User: The target is the tRNA-binding domain of methionine--tRNA ligase from Methanoregula boonei: DFSKVEIKTGKVLAAESIPKSSKLLKLQVDIGGETRQIVSGIAAFYKPDELVGKDVIVLTNLAPAKIFGVESNGMILAAGDAASLLTPLKPVEPGTKIR

The starting binder is a nanobody, numbered sequentially along its chain: ELQLVESGGGLVQAGGSLTVSCAASGFTPDYDILHWSRQAPGKERELVATILDSGSTGYADTVKGRFTISRDNAKNTLYLQMNSLKPEDTAMYYCARWQPGKPGKAYWGQGTQVTVSG

Backbone model:
């Protein structure tokens, strides 16, 4: 049931490599007056530097998880095996609801 | 309650440099996400630069190599050194502070105007 999923736009405020992981990035994402720390397996495809300031799509109502010992409170959406990140075609404010 | 006040904006010629500052009061140091954003007339606010409590920094593509974010914890002040300024850097510059990983309030300053002519 799609109505049970909360998806919002977000803006990447910060991105960092996770020590001893070649696959994971730690992101700090603004989802509209609130930040979420999100661990994502996109390091093979994106460097931290290129993500700062970018708009992403965030699944916001997942239970917290620990991934490689780091807390993750959401998921950024990507397409395909190359983890092509989804982004709004036109600019919107962070925290805009996907409908 | 945390209050943020930006200063140091002004008129500068293209190719010039300017430093803007953001002083905070009521802040006790903890892990924070600190950043500068800017908004030009008729445009969306965009992230410019971020600094984390760890000292890690990040920059938007449009300012890389020209701008440097830094902080002075003793003065509770965030800085943005802007070099090689271009007319497209003209905007109201805002500082912000965020508490990471929890629902909470972003704290924004009122802005300082930077105008690049020529």
């Amino acid at each position: 049931d799609f109505s049970k999923v909360e998806i919002k736009t977000g803006k990447v405020l910060a991105a960092e490599s996770i020590p001893k992981s070649s696959k994971l990035l730690k992101l700090q994402v603004d989802i509209g007056g609130e930040t979420r720390q999100i661990v994502s397996g996109i390091a093979a495809f994106y460097k931290p530097d290129e993500l700062v300031g970018k708009d992403v799509i965030v699944l916001t109502n997942l239970a917290p998880a620990k991934i490689f010992g780091v807390e993750s409170n959401g998921m950024i959406l990507a397409a395909g095996d190359a983890a092509s990140l989804l982004t709004p075609l036109k600019p919107v404010e962070p925290g805009t609801k996907i409908r | 309650e945390l209050q943020l006040v930006e200063s140091g904006g002004g008129l500068v010629q293209a190719g010039g440099s300017l430093t803007v500052s953001c002083a905070a009061s009521g802040f006790t140091p903890d892990y924070d996400i600190l950043h500068w954003s800017r908004q030009a007339p008729g445009k969306e606010r965009e992230l410019v630069a971020t600094i984390l409590d760890s000292g890690s920094t990040g920059y938007a593509d449009t300012v890389k190599g020209r701008f440097t974010i830094s902080r002075d914890n003793a003065k509770n002040t965030l800085y943005l050194q802007m070099n090689s300024l271009k007319p497209e850097d003209t905007a109201m510059y805002y500082c912000a502070r965020w508490q990471p990983g929890k629902p909470g309030k972003a704290y924004w300053g009122q802005g300082t105007q930077v105008t690049v002519s020529g």

Advisor: All structures and binding effects here are predicted, not measured.

User: In the binder, Gly58 grazes target Val52 and Lys102 has no steady contact. What's the likely effect of glycine 58 to asparagine and lysine 102 to asparagine?

Advisor: Likely a large loss in binding, so the starting sequence remains the working design. The mutant can't be placed reliably on the target, leaving the cause unclear.

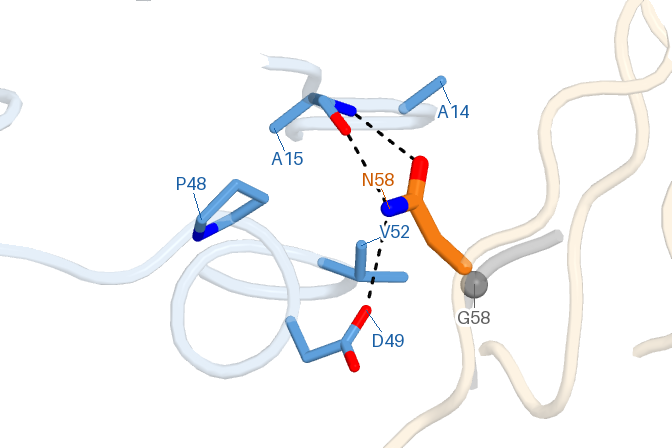
Glycine 58 to asparagine, with the old residue gray, the new orange, and target residues including Asp49 and Val52 blue. Only one of the repeated predictions is pictured each time, with dashes for its possible hydrogen bonds; the description keeps to bonds found in a majority of the models.

User: Binder Thr50 rests against target Leu13 and hydrogen-bonds to its backbone, Trp98 covers target Leu13, Asp30 and Gly33 through Thr35, and Pro100 lacks a steady partner. What happens with threonine 50 to methionine, glycine 58 to valine, tryptophan 98 to threonine and proline 100 to tyrosine?

Advisor: Predicted binding gets much weaker, and no dependable pose emerges. Losing the threonine's hydroxyl or the tryptophan's broad ring could matter, but neither change is isolated.

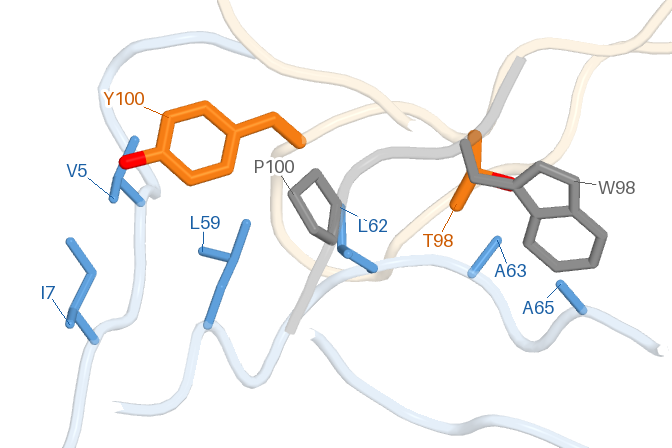
Tryptophan 98 to threonine and proline 100 to tyrosine, with target Leu59 and Leu62, the old binder overlaid on the new pose.

User: Binder Ile33 touches target Leu13 and Gln28, while Leu52 touches target Ala14 and Glu16. Would isoleucine 33 to glutamine, leucine 52 to tryptophan and proline 100 to threonine hurt binding?

Advisor: Yes, they're predicted to hurt badly. The pose is uncertain, though added polarity at 33 or bulk at 52 might disrupt packing against the target's strands.

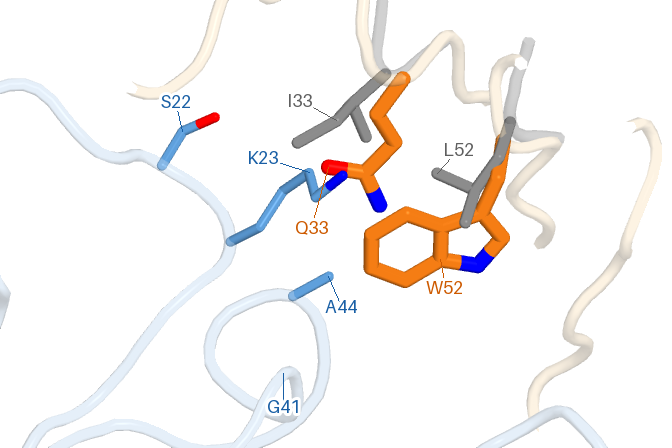
Isoleucine 33 to glutamine and leucine 52 to tryptophan, with target Ser22 and Lys23, the old binder overlaid on the new pose.

User: Binder Ser56 hydrogen-bonds to target Glu16, and Tyr31 has no lasting contact. Do tyrosine 31 to threonine, serine 56 to glutamate and lysine 102 to histidine reduce affinity?

Advisor: Yes, predicted affinity decreases sharply. Repulsion between the new glutamate and target Glu16 is plausible, but there is no trustworthy pose to support it.

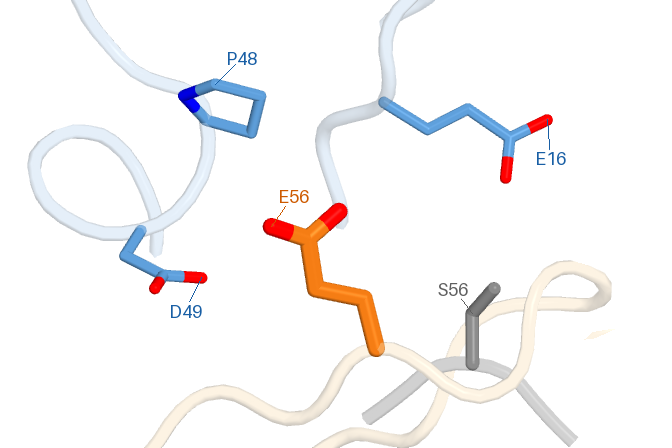
Serine 56 to glutamate, with target Glu16, Pro48 and Asp49.

User: Do tyrosine 31 to asparagine and tryptophan 98 to tyrosine, shrinking the ring over target Leu13 and Asp30, bring stronger binding?

Advisor: No, modelled binding probably weakens, so the working design stands. Binder Tyr98 hydrogen-bonds to target Asp30 and still touches Leu13 and Thr35, but no longer covers Gly33 and Glu34. That lost coverage may outweigh the new bond.

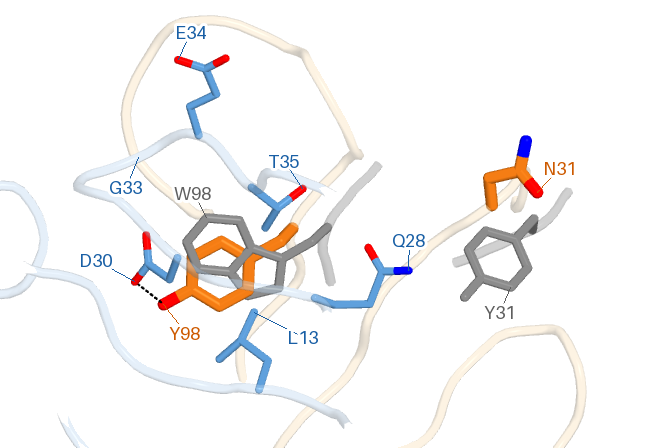
Tryptophan 98 to tyrosine and tyrosine 31 to asparagine, with target Leu13, Asp30 and Thr35.

User: Binder Gly104 skims target Gly33 and Glu34. Assume glycine 104 to serine and proline 100 to valine are introduced. Is binding predicted to drop?

Advisor: No, it's predicted to rise, and both enter the working design. Each new side chain contacts target Thr35, and Ser104 hydrogen-bonds to its backbone. Binder Lys102 also gains a salt bridge with target Glu71. Together, the substitutions may seat the CDR3 loop better against the Thr35 strand.

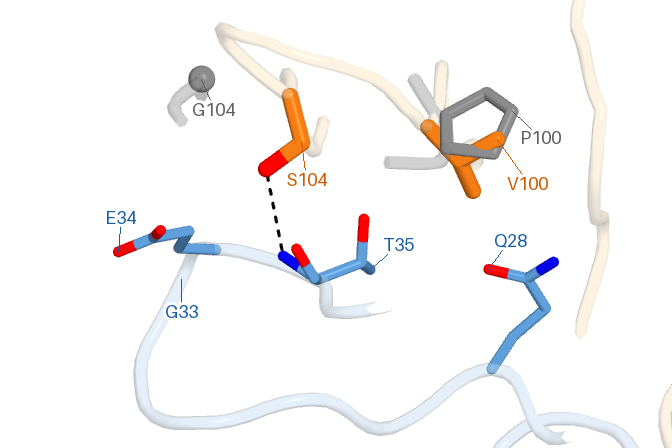
Glycine 104 to serine and proline 100 to valine, with target Gly33, Glu34 and Thr35.

User: Binder Ile33 and Trp98 still touch target Leu13, with the ring also over Asp30, while Gln99 has no steady partner. What's the likely effect of isoleucine 33 to leucine, tryptophan 98 to arginine and glutamine 99 to glutamate?

Advisor: Likely a gain in predicted binding, so all three carry forward. Binder Arg98 keeps touching target Leu13, forms a salt bridge with Asp30 and hydrogen-bonds to Thr35. Binder Leu33 keeps isoleucine's partners, and Glu99 only brushes target Thr35. Arginine's long, positively charged side chain may suit this partly nonpolar, partly acidic patch, though the gain belongs to the set.

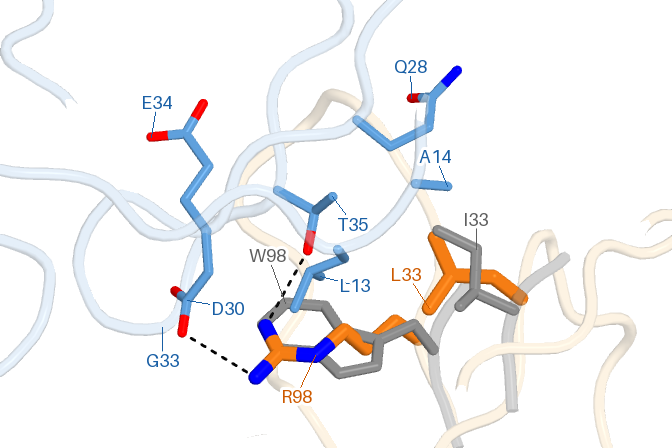
Tryptophan 98 to arginine and isoleucine 33 to leucine, with target Leu13, Gln28 and Asp30.

User: Binder Ala106 just reaches target Gly33. What happens if we go with alanine 106 to valine and tyrosine 31 to aspartate?

Advisor: Nothing really; predicted binding is roughly unchanged, and neither is kept. Binder Val106 settles against target Gly33, while Asp31 finds no partner. The extra packing apparently adds little here.

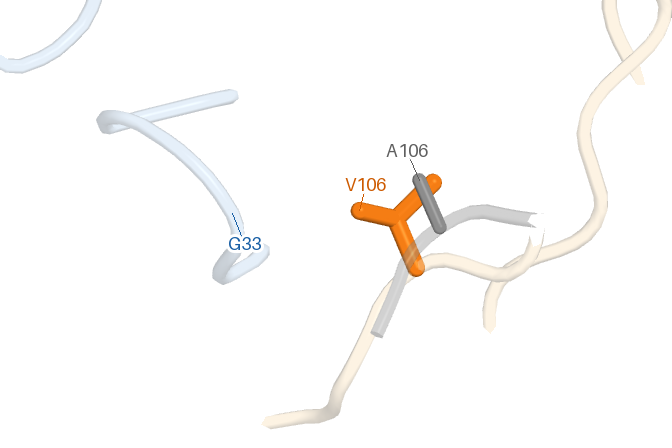
Alanine 106 to valine, with target Gly33.

User: Binder Gly101 shares a backbone hydrogen bond with target Thr35. Would glycine 101 to asparagine hurt, together with leucine 33 to histidine and arginine 98 to tyrosine, both at target Leu13?

Advisor: Yes, they're predicted to hurt greatly. Binder His33 loses target Leu13, Tyr98 lacks the salt bridge to target Asp30, and Asn101 bonds to target Gln37 instead of Thr35. Any of these could contribute.

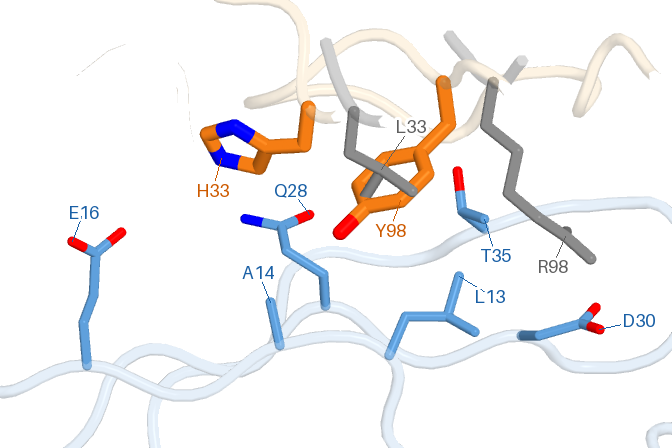
Arginine 98 to tyrosine and leucine 33 to histidine, with target Leu13, Gln28 and Asp30.

User: Binder Ser56 now only grazes target Glu16, Ser104 skims target Gly33 and Glu34, and Val100 leans on target Thr35. Do leucine 33 to isoleucine, serine 56 to arginine, valine 100 to alanine and serine 104 to glycine reduce affinity?

Advisor: Yes, computed affinity decreases. Binder Arg56 gains a salt bridge with target Asp49, but Ile33 loses target Leu13 and the shorter Ala100 loses target Thr35. The new charge pair may not repay the lost packing.

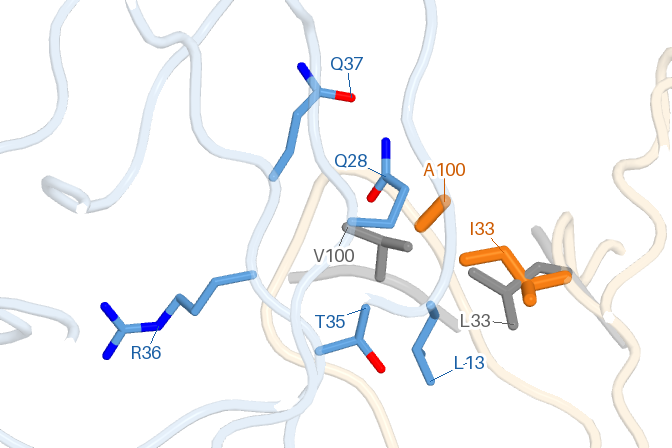
Leucine 33 to isoleucine and valine 100 to alanine, with target Leu13, Gln28 and Thr35.

User: Binder Leu52 lies against target Ala14 and Glu16, and Gly101 bonds to target Thr35. Do leucine 52 to tyrosine and glycine 101 to serine give stronger binding than the working design?

Advisor: No, predicted binding weakens substantially. Binder Tyr52 hydrogen-bonds to target Glu16, but positions 50 and 101 lose their bonds to the target's backbone, and Leu33 leaves target Leu13. Either larger residue might nudge the binder out of register.

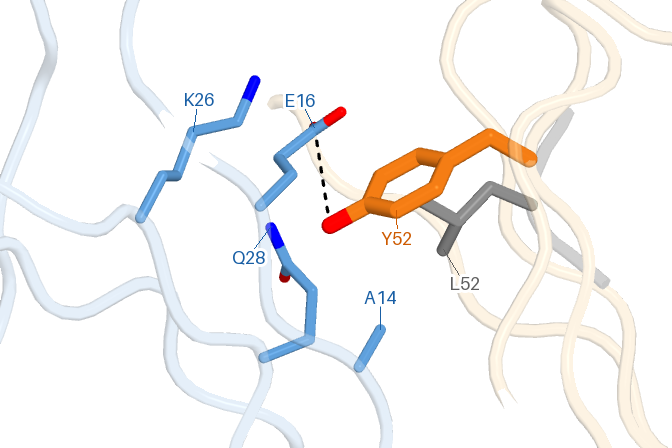
Leucine 52 to tyrosine, with target Ala14, Glu16 and Gln28.

User: Binder Asp32 and Pro103 lack steady contacts, while Ser56 and Ala106 brush target Glu16 and Gly33, respectively. Assume aspartate 32 to tyrosine, serine 56 to threonine, proline 103 to arginine and alanine 106 to valine. Is binding predicted to drop?

Advisor: No, it's predicted to rise slightly, and all four join the working design. Binder Thr56 and Ser54 hydrogen-bond to target Glu16, Val106 meets target Gly33, and Ser104 regains its bond to target Thr35. Binder Tyr32 and Arg103 make little contact. The hydroxyls around Glu16's carboxylate may help, though no substitution is tested alone.

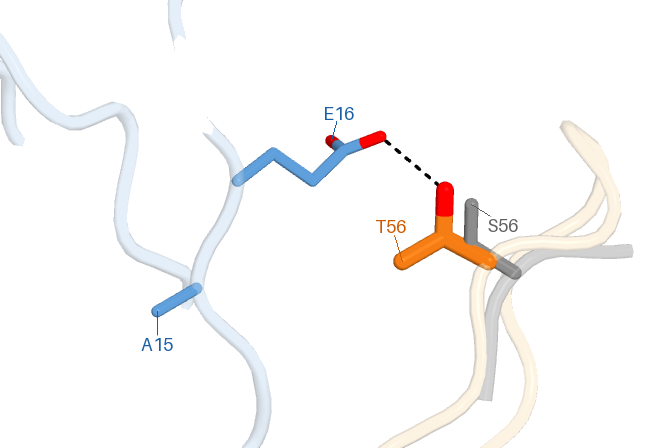
Serine 56 to threonine, with target Ala15 and Glu16.

User: Binder Val100 and Ser104 hold target Thr35, while Val106 and, faintly, Lys105 touch target Gly33. What's the likely effect of valine 100 to serine, serine 104 to arginine, lysine 105 to asparagine and valine 106 to leucine?

Advisor: Likely a large loss in binding. The modelled pose shifts: binder Ser100 bonds to target Glu71, Leu106 touches target Glu34, and Arg104 has no steady partner. Giving up the Thr35 contacts may unseat CDR3.

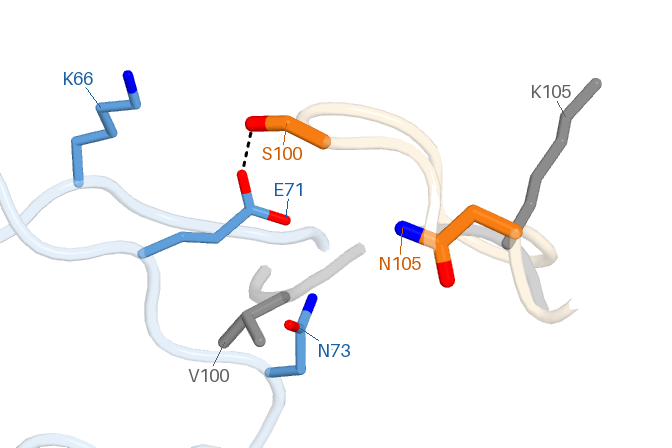
Valine 100 to serine and lysine 105 to asparagine, with target Glu71 and Asn73, the old binder overlaid on the new pose.

User: Binder Asp53 has no lasting contact, and Ser104 bonds to the backbone of target Thr35. What happens with aspartate 53 to asparagine and serine 104 to glycine?

Advisor: Predicted binding is roughly unchanged, so neither is kept. Binder Asn53 finds no partner and Gly104 loses the bond. That bond may be dispensable, or offset by new contacts from binder Tyr32 and Val100 to target Gln37.

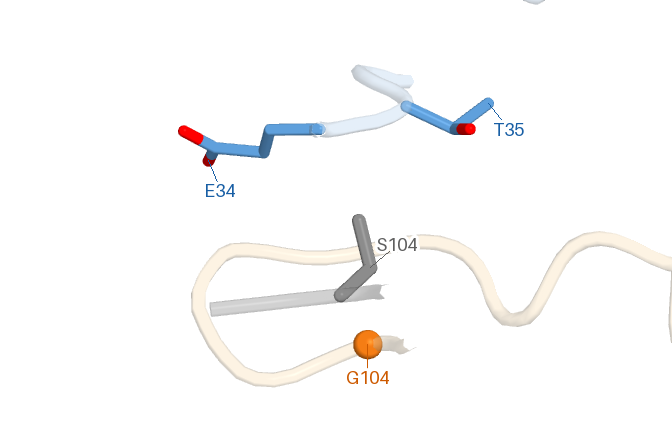
Serine 104 to glycine, with target Glu34 and Thr35.

User: Which design is best overall?

Advisor: The working design, predicted to bind far better than the start, with a confidently modelled interface: ELQLVESGGGLVQAGGSLTVSCAASGFTPDYYLLHWSRQAPGKERELVATILDSGTTGYADTVKGRFTISRDNAKNTLYLQMNSLKPEDTAMYYCARREVGKRSKVYWGQGTQVTVSG

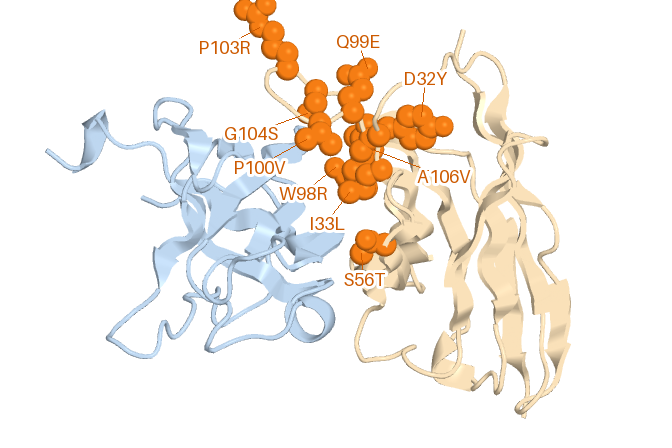
The final complex, with the target pale blue, the binder pale orange and side chains that differ from the start as orange spheres.

User: What does this target want from a binder?

Advisor: The predictions favor covering target Leu13 with binder Leu33, Leu47, Thr50 and Arg98, with the threonine bonding to its backbone and the arginine pairing with target Asp30. Around target Glu16, they favor leucine at binder position 52 and small hydroxyl side chains at 54 and 56. At target Thr35, they favor a compact nonpolar residue at binder position 100 and a backbone-bonding glycine at 101. The binder's framework adds Asp61, paired with target Lys54, and Lys64, bonded to the backbone of target Asp49.

They disfavor mutants carrying aromatics at 52, polar residues at 33, glutamate at 56, or replacements for the glycines at 58 and 101, although each comes with other substitutions. Above all, they favor keeping the contacts with target Leu13, Asp30 and Thr35 over trading them for new polar bonds elsewhere.